This site on an MGMT family protein from Alteromonadaceae asks a nanobody to pair with an irregular surface of loops and short helical stretches, where charged side chains, exposed backbone and hydrophobic groups lie close together. All structures here are computed, and every statement about binding is a prediction from a modeled interface, not a measurement.

Target sequence: MYLIEDATPAEKYKAILGVVKRVPKGCVATYSQIADIAGLPGRARMVGKALGATFASSEIPWFRVLRADGRIAFGADTHIGKEQAMHLSNETIEVKNMRVNLKLYQWRPESLWGDSTD

Starting nanobody: EVQLVESGGGLVQAGGSLRLSCVASGIIVSKVVMAWYRQPPGNERDWVATITPKGTNYADSVKGRFTVSRDNAKNTLYLQMNSLEPEDTATYYCWDNRGSIWGQGTLVTVSS

Folding the sequences together gives this model.
């Protein structure tokens, strides 16, 4: 994992969105997972800010990013929360009570560097 | 322990077809998220298709030409590749999401 703590805010946002684009249809990721892969461990809030600017974008799959417990990031009564749940269902991901089973659906990309968290 | 073994790759002319197989052990293919990826020469691995318990998803570049399926009795995942193009040349990998396990890969070469 390469740290980019010294990068500009624009470069950090680009890195975050690049990782989000790599989450395949049929999988999800958590905010902290995206931050870690982007080289910004501990910066889950920055992931949220970067994704908030993309809700109108058809190129960024913001909806594949969930809270740590698998909950949809927005409440069930919000337009964005309902839209997120709909997008996930369209990608063959089961959403039950505004929650996704992370044990099944959380994206687990192979580490090219052989990293182990044991 | 999860193991994935790909097979079925080879040399094929443009416009042709191949069927790749991924025999799995240590998981039940119908109950997990699995995927096919490919690595073109000199490039990084690209996502091709995903199968979940609820259905299938495809990359735009292969949609309509490639089909993922499984045979639960043989615990095997398939990738049917039709209308092959030279740009489909790559090593194809089966992938299991829960174990983050890749198979060895099987090489597909599409000649003009």
């Amino acid at each position: 994992m390469y740290l980019i703590e010294d990068a500009t805010p624009a470069e950090k946002y680009k890195a975050i969105l690049g990782v989000v684009k790599r989450v395949p249809k049929g999988c999800v990721a958590t905010y902290s997972q995206i931050a870690d892969i982007a080289g910004l461990p501990g910066r889950a809030r920055m992931v949220g800010k970067a994704l908030g600017a993309t809700f109108a974008s058809s190129e960024i799959p913001w909806f594949r990013v969930l809270r740590a417990d698998g909950r949809i990031a927005f409440g069930a009564d919000t337009h964005i929360g309902k839209e997120q749940a709909m997008h996930l269902s369209n990608e063959t991901i089961e959403v039950k009570n505004m929650r996704v089973n992370l044990k099944l659906y959380q994206w687990r990309p192979e580490s090219l560097w052989g990293d182990s968290t044991d | 322990e999860v193991q994935l073994v790909e097979s079925g790759g080879g040399l094929v002319q443009a416009g042709g077809s191949l069927r790749l197989s991924c025999v799995a052990s240590g998981i039940i293919v119908s109950k997990v998220v699995m995927a096919w990826y490919r690595q073109p020469p000199g490039n990084e691995r690209d996502w091709v298709a995903t199968i979940t318990p609820k259905g299938t998803n495809y990359a735009d570049s292969v949609k309509g030409r490639f089909t993922v399926s499984r045979d639960n009795a043989k615990n095997t995942l398939y990738l049917q590749m039709n209308s092959l193009e030279p740009e489909d040349t790559a090593t194809y990998y089966c992938w299991d999401n829960r174990g983050s396990i890749w198979g060895q890969g099987t090489l597909v070469t599409v000649s003009s």

Numbering is sequential along each chain and follows no antibody scheme. Each variant is compared with the parent, the best design so far. All replacements are in the nanobody.

## Variant 1: position 97

With aspartate in place of Asn97 in CDR3, predicted affinity is far lower. The parent's asparagine hydrogen-bonds to the backbone of target Leu104, Gln106 and Arg108, whereas the variant has no reliable pose. Aspartate is similar in size but charged and unable to donate hydrogen bonds, which probably suits this backbone poorly.

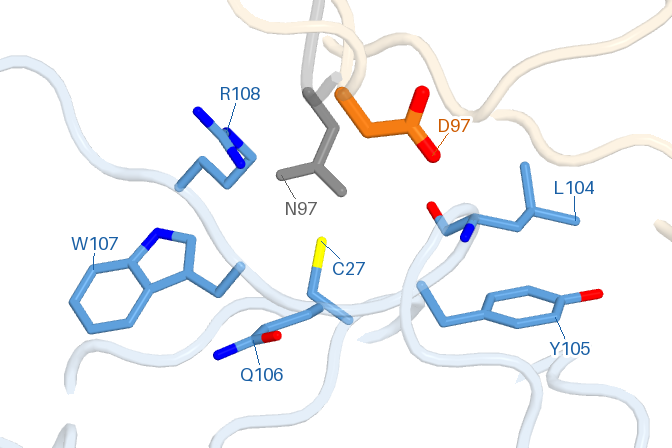
Aspartate (orange) in place of Asn97 (gray), overlaid on the parent's pose beside target residues 104–108 (blue). Dashes in these pictures mark polar contacts in a single prediction; the description keeps to bonds found in a majority of the models.

## Variant 2: positions 54 and 98

Leucine in place of Lys54 in CDR2, with phenylalanine in place of Arg98 in CDR3, gives a predicted gain. Leucine rests against target Thr92 and Glu94 as lysine does, and position 98 keeps its backbone hydrogen bond to target Arg108. The binder's Asn97 loses its bond to target Leu104. These contacts do not explain the gain, and neither replacement can be credited alone. This variant becomes the parent.

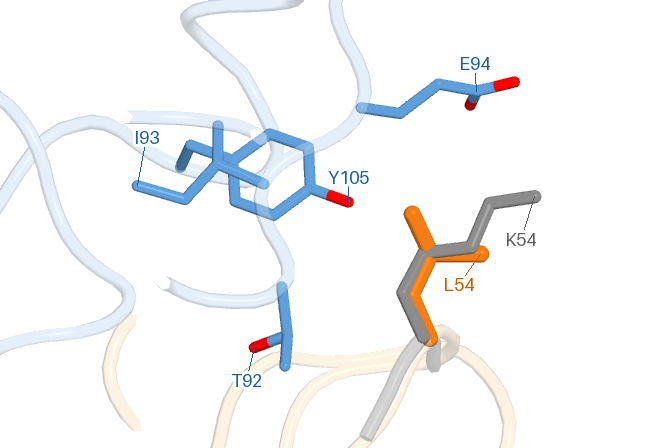
Leucine in place of Lys54, with target Thr92 and Glu94.

## Variant 3: positions 57 and 100

Glutamine in place of Asn57 in CDR2, with arginine in place of Ser100 in CDR3, ranks far worse. Glutamine trades hydrogen bonds to target Thr92 and the Glu91 backbone for one to the Asn90 backbone. Arginine gives up serine's bonds to the backbone of target Arg108 and Ser111 and brings like charge near Arg108. New salt bridges, from binder Arg100, Glu44 and Asp60 to target Glu110, Arg22 and Lys25 respectively, evidently do not compensate.

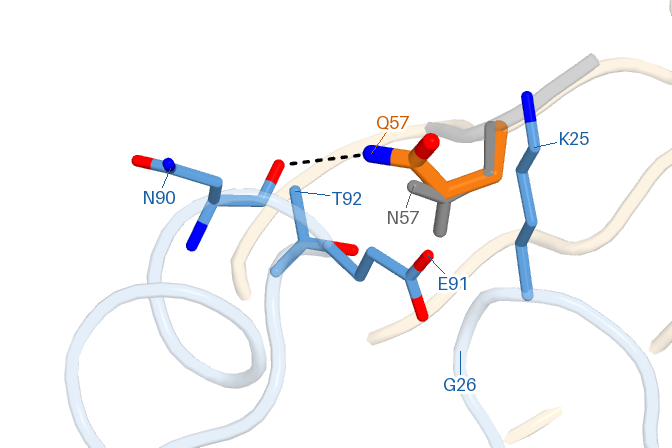
Glutamine in place of Asn57, near target Asn90, Glu91 and Thr92.

## Variant 4: positions 57 and 99

Alanine in place of Asn57, with lysine in place of Gly99 in CDR3, leaves predicted affinity about unchanged, and the parent stays. Alanine still touches target Lys25 but loses asparagine's hydrogen bonds, and the binder's Thr52 loses contact with target Gly26. Lysine only grazes target Ser111, where glycine has no steady contact.

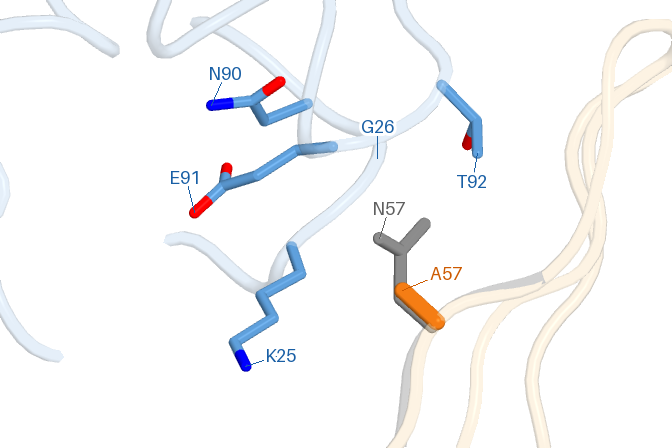
Alanine in place of Asn57, near target Lys25, Glu91 and Thr92.

## Variant 5: positions 98 and 100

Isoleucine in place of Phe98 and arginine in place of Ser100 bring a large predicted loss. The parent hydrogen-bonds to target Arg108 from both positions, but the variant cannot be placed with confidence. Arg100 also appears in variant 3, making it a suspect, though it is never tested alone.

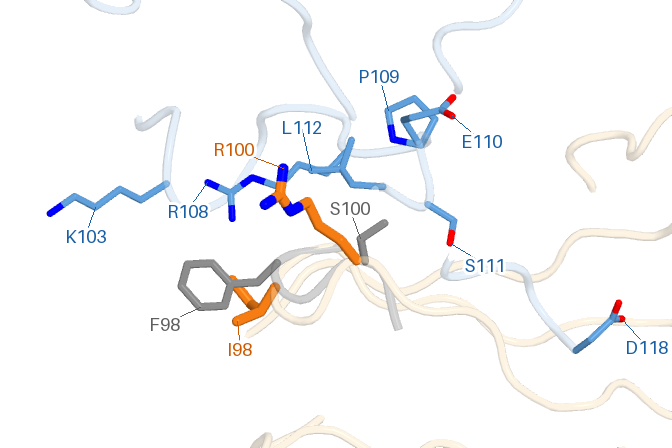
Isoleucine in place of Phe98 and arginine in place of Ser100, with target Lys103 and residues 108–112.

## Variant 6: position 98

Leucine in place of Phe98 ranks about the same and is not carried forward. The hydrogen bond to target Arg108 comes from the binder's backbone and survives, so the aromatic ring appears dispensable.

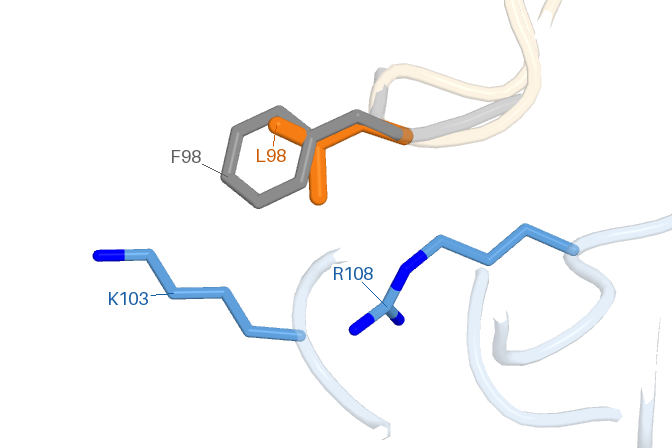
Leucine in place of Phe98, with target Lys103 and Arg108.

## Variant 7: position 50

Predicted affinity is far lower with aspartate in place of Thr50 in CDR2. Threonine lies against target Lys25 and hydrogen-bonds to its backbone, while the variant yields no dependable pose. A carboxylate might seem a natural partner for lysine, but probably cannot reproduce threonine's hydroxyl bond and close packing.

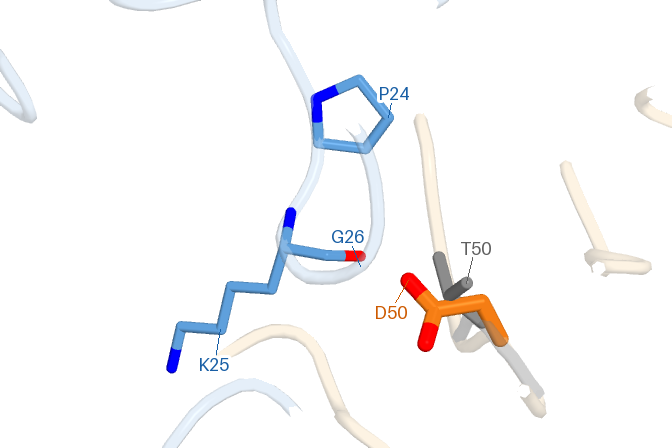
Aspartate in place of Thr50, overlaid on the parent's pose beside target Pro24, Lys25 and Gly26.

## Variant 8: position 98

Tyrosine in place of Phe98 brings no clear predicted change, so phenylalanine remains. The backbone bond to target Arg108 gives way to packing against target Lys103, apparently an even exchange.

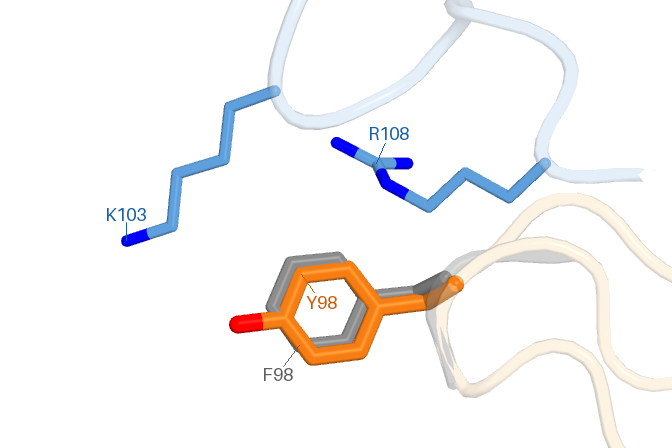
Tyrosine in place of Phe98, with target Lys103 and Arg108.

## Variant 9: positions 57 and 100

The variant with glutamate in place of Asn57 and threonine in place of Ser100 ranks far worse. Both original residues hydrogen-bond to target backbone, and no trustworthy pose emerges without them. Glutamate may be repelled by target Glu91, or threonine's methyl group may crowd the site, but the two effects cannot be separated.

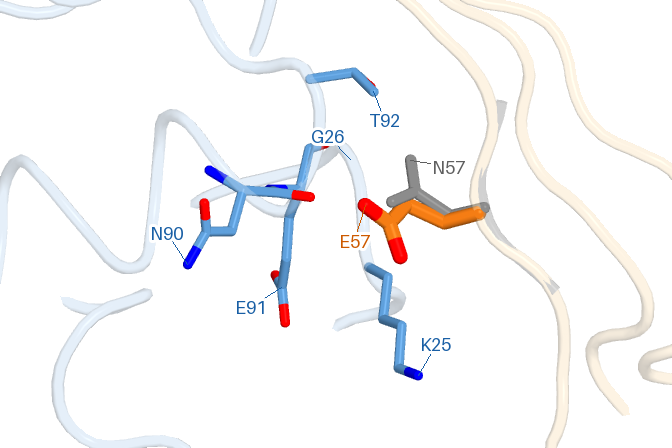
Glutamate in place of Asn57, overlaid on the parent's pose near target Lys25, Glu91 and Thr92.

## Variant 10: positions 53 and 101

A large predicted loss follows leucine in place of Pro53 in CDR2 and phenylalanine in place of Ile101 in CDR3. In the parent, proline sits against target Leu104 and isoleucine has no lasting target contact. The variant's pose is uncertain, and either replacement could disturb the shape of its loop.

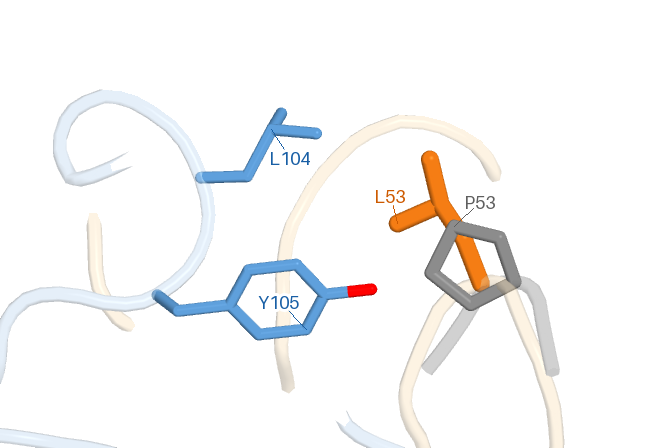
Leucine in place of Pro53, with target Leu104 and Tyr105.

## Variant 11: position 100

With tryptophan in place of Ser100, predicted affinity is far lower. Serine's bonds to the backbone of target Arg108 and Ser111 disappear, and the indole merely brushes target Asp118. The binder also loses Trp95's packing against target Trp107 and Phe98's backbone bond to Arg108. This isolated replacement suggests that bulk cannot substitute for a well-placed hydroxyl.

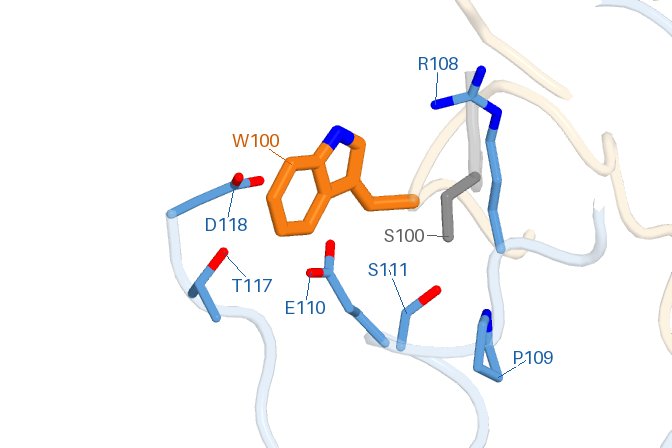
Tryptophan in place of Ser100, with target Arg108, Ser111 and Asp118.

## Variant 12: positions 55 and 101

Glutamate in place of Gly55 in CDR2, together with proline in place of Ile101, ranks far worse. The parent has only a glancing contact from glycine to target Thr92, and the variant has no settled pose. Contacts explain little here, although both replacements restrict backbone geometry and could distort the loops.

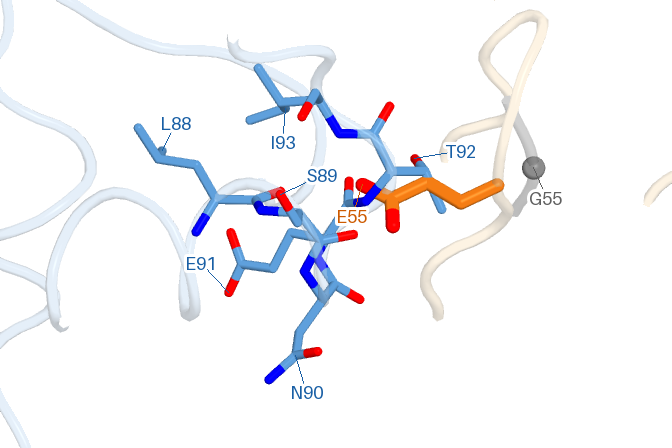
Glutamate in place of Gly55, overlaid on the parent's pose near target residues 88–93.

## Variant 13: positions 98 and 100

Tyrosine in place of Phe98 and proline in place of Ser100 give a predicted loss. Tyrosine now makes only slight contact with target Arg108, without the backbone bond. Proline packs against target Arg108 and Glu110 but lacks serine's hydrogen bonds. Since tyrosine alone is neutral in variant 8, proline is the likelier cause.

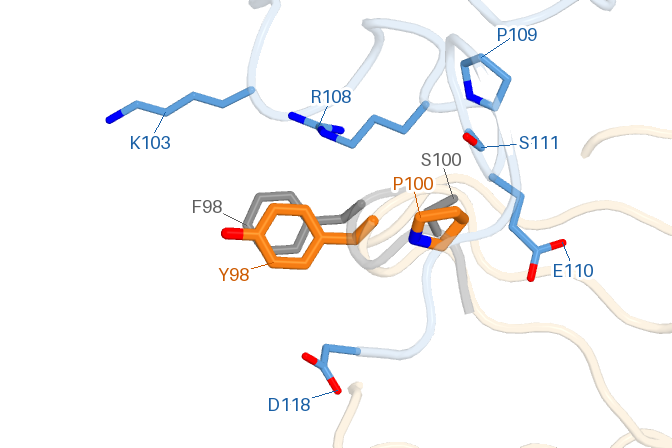
Tyrosine in place of Phe98 and proline in place of Ser100, with target Lys103, Arg108 and Glu110.

## Variant 14: position 99

With lysine in place of Gly99, predicted affinity is higher, and this variant becomes the parent. Neither residue contacts the target steadily, so any benefit is presumably indirect, perhaps through CDR3 conformation. In this model the neighboring Ser100 has further hydrogen bonds to target Glu110 and Ser111. The result also suggests that Ala57 offsets the lysine's benefit in variant 4.

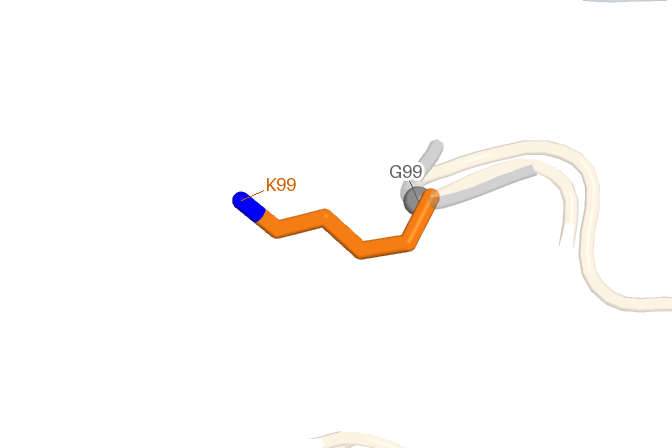
Lysine in place of Gly99, with no target residue close enough to be drawn.

## Variant 15: position 97

Glutamine in place of Asn97 causes a large predicted loss. It keeps the backbone bond to target Gln106 but loses the bond to Arg108 and the packing against Trp107. Elsewhere, binder Thr50 stops packing on target Lys25, and Ser100 loses its bond to the Glu110 backbone. Taken with the aspartate result, this suggests that the position needs both an amide and asparagine's shorter reach.

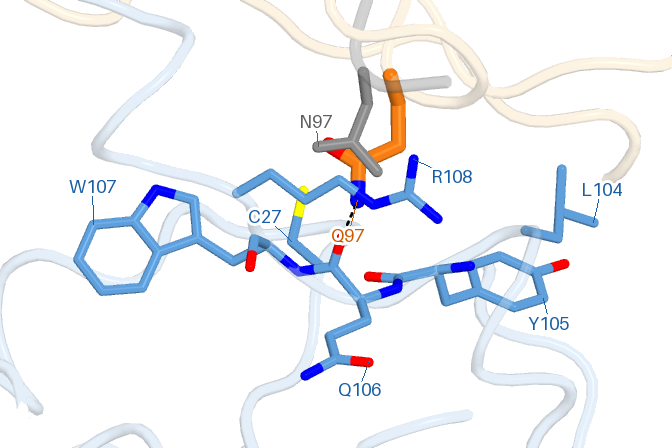
Glutamine in place of Asn97, with target Gln106, Trp107 and Arg108.

## Variant 16: positions 54 and 100

Glutamine in place of Leu54, with tyrosine in place of Ser100, ranks far worse. Glutamine preserves the packing against target Thr92 and Glu94. Tyrosine still touches target Arg108 but loses all of serine's hydrogen bonds to Arg108, Glu110 and Ser111. The binder's Asn97 regains its bond to target Leu104 while losing its contacts with Trp107 and Arg108. The pattern points to position 100, without isolating it.

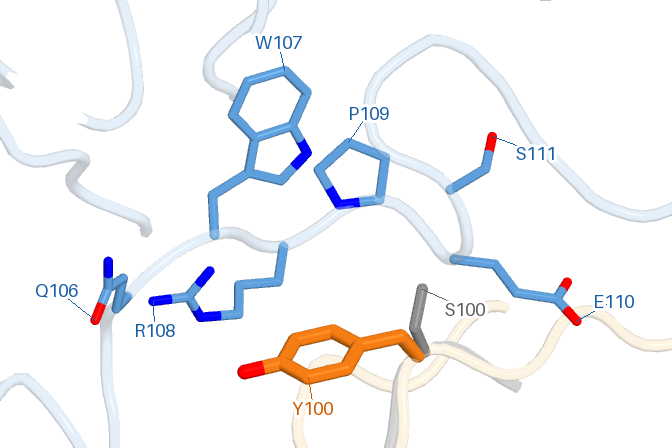
Tyrosine in place of Ser100, with target Arg108, Glu110 and Ser111.

## Final design and site preferences

The best design is variant 14, which carries Leu54, Phe98 and Lys99. It ranks far better than the starting nanobody and has a confidently modeled interface.

Final nanobody: EVQLVESGGGLVQAGGSLRLSCVASGIIVSKVVMAWYRQPPGNERDWVATITPLGTNYADSVKGRFTVSRDNAKNTLYLQMNSLEPEDTATYYCWDNFKSIWGQGTLVTVSS

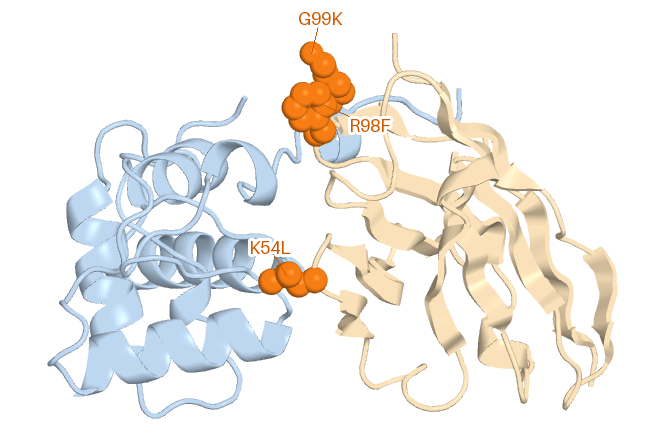
The final complex, with the target pale blue, the binder pale orange and the side chains that differ from the start as orange spheres.

The predictions favor short, neutral polar side chains that hydrogen-bond to this target's backbone. Binder Thr50 pairs with target Lys25, Asn97 with Gln106 and Arg108, and Ser100 with Arg108, Glu110 and Ser111. Asn57 bonds to target Glu91 and Thr92, though its contribution is less clearly established.

Around these, binder Val33 and Pro53 pack against target Leu104, Trp47 against Pro24 and Lys25, and Trp95 against Trp107, while Thr52 bonds to target Thr92 and Trp102 to Ser111. None of these supporting positions is tested alone.

Position 98 accepts phenylalanine, leucine or tyrosine about equally, lysine is favored over glycine at 99, and Leu54 is supported only together with Phe98. The predictions disfavor aspartate at 50 or 97, a longer amide at 97, and bulk at 100, where every variant lacking serine ranks worse.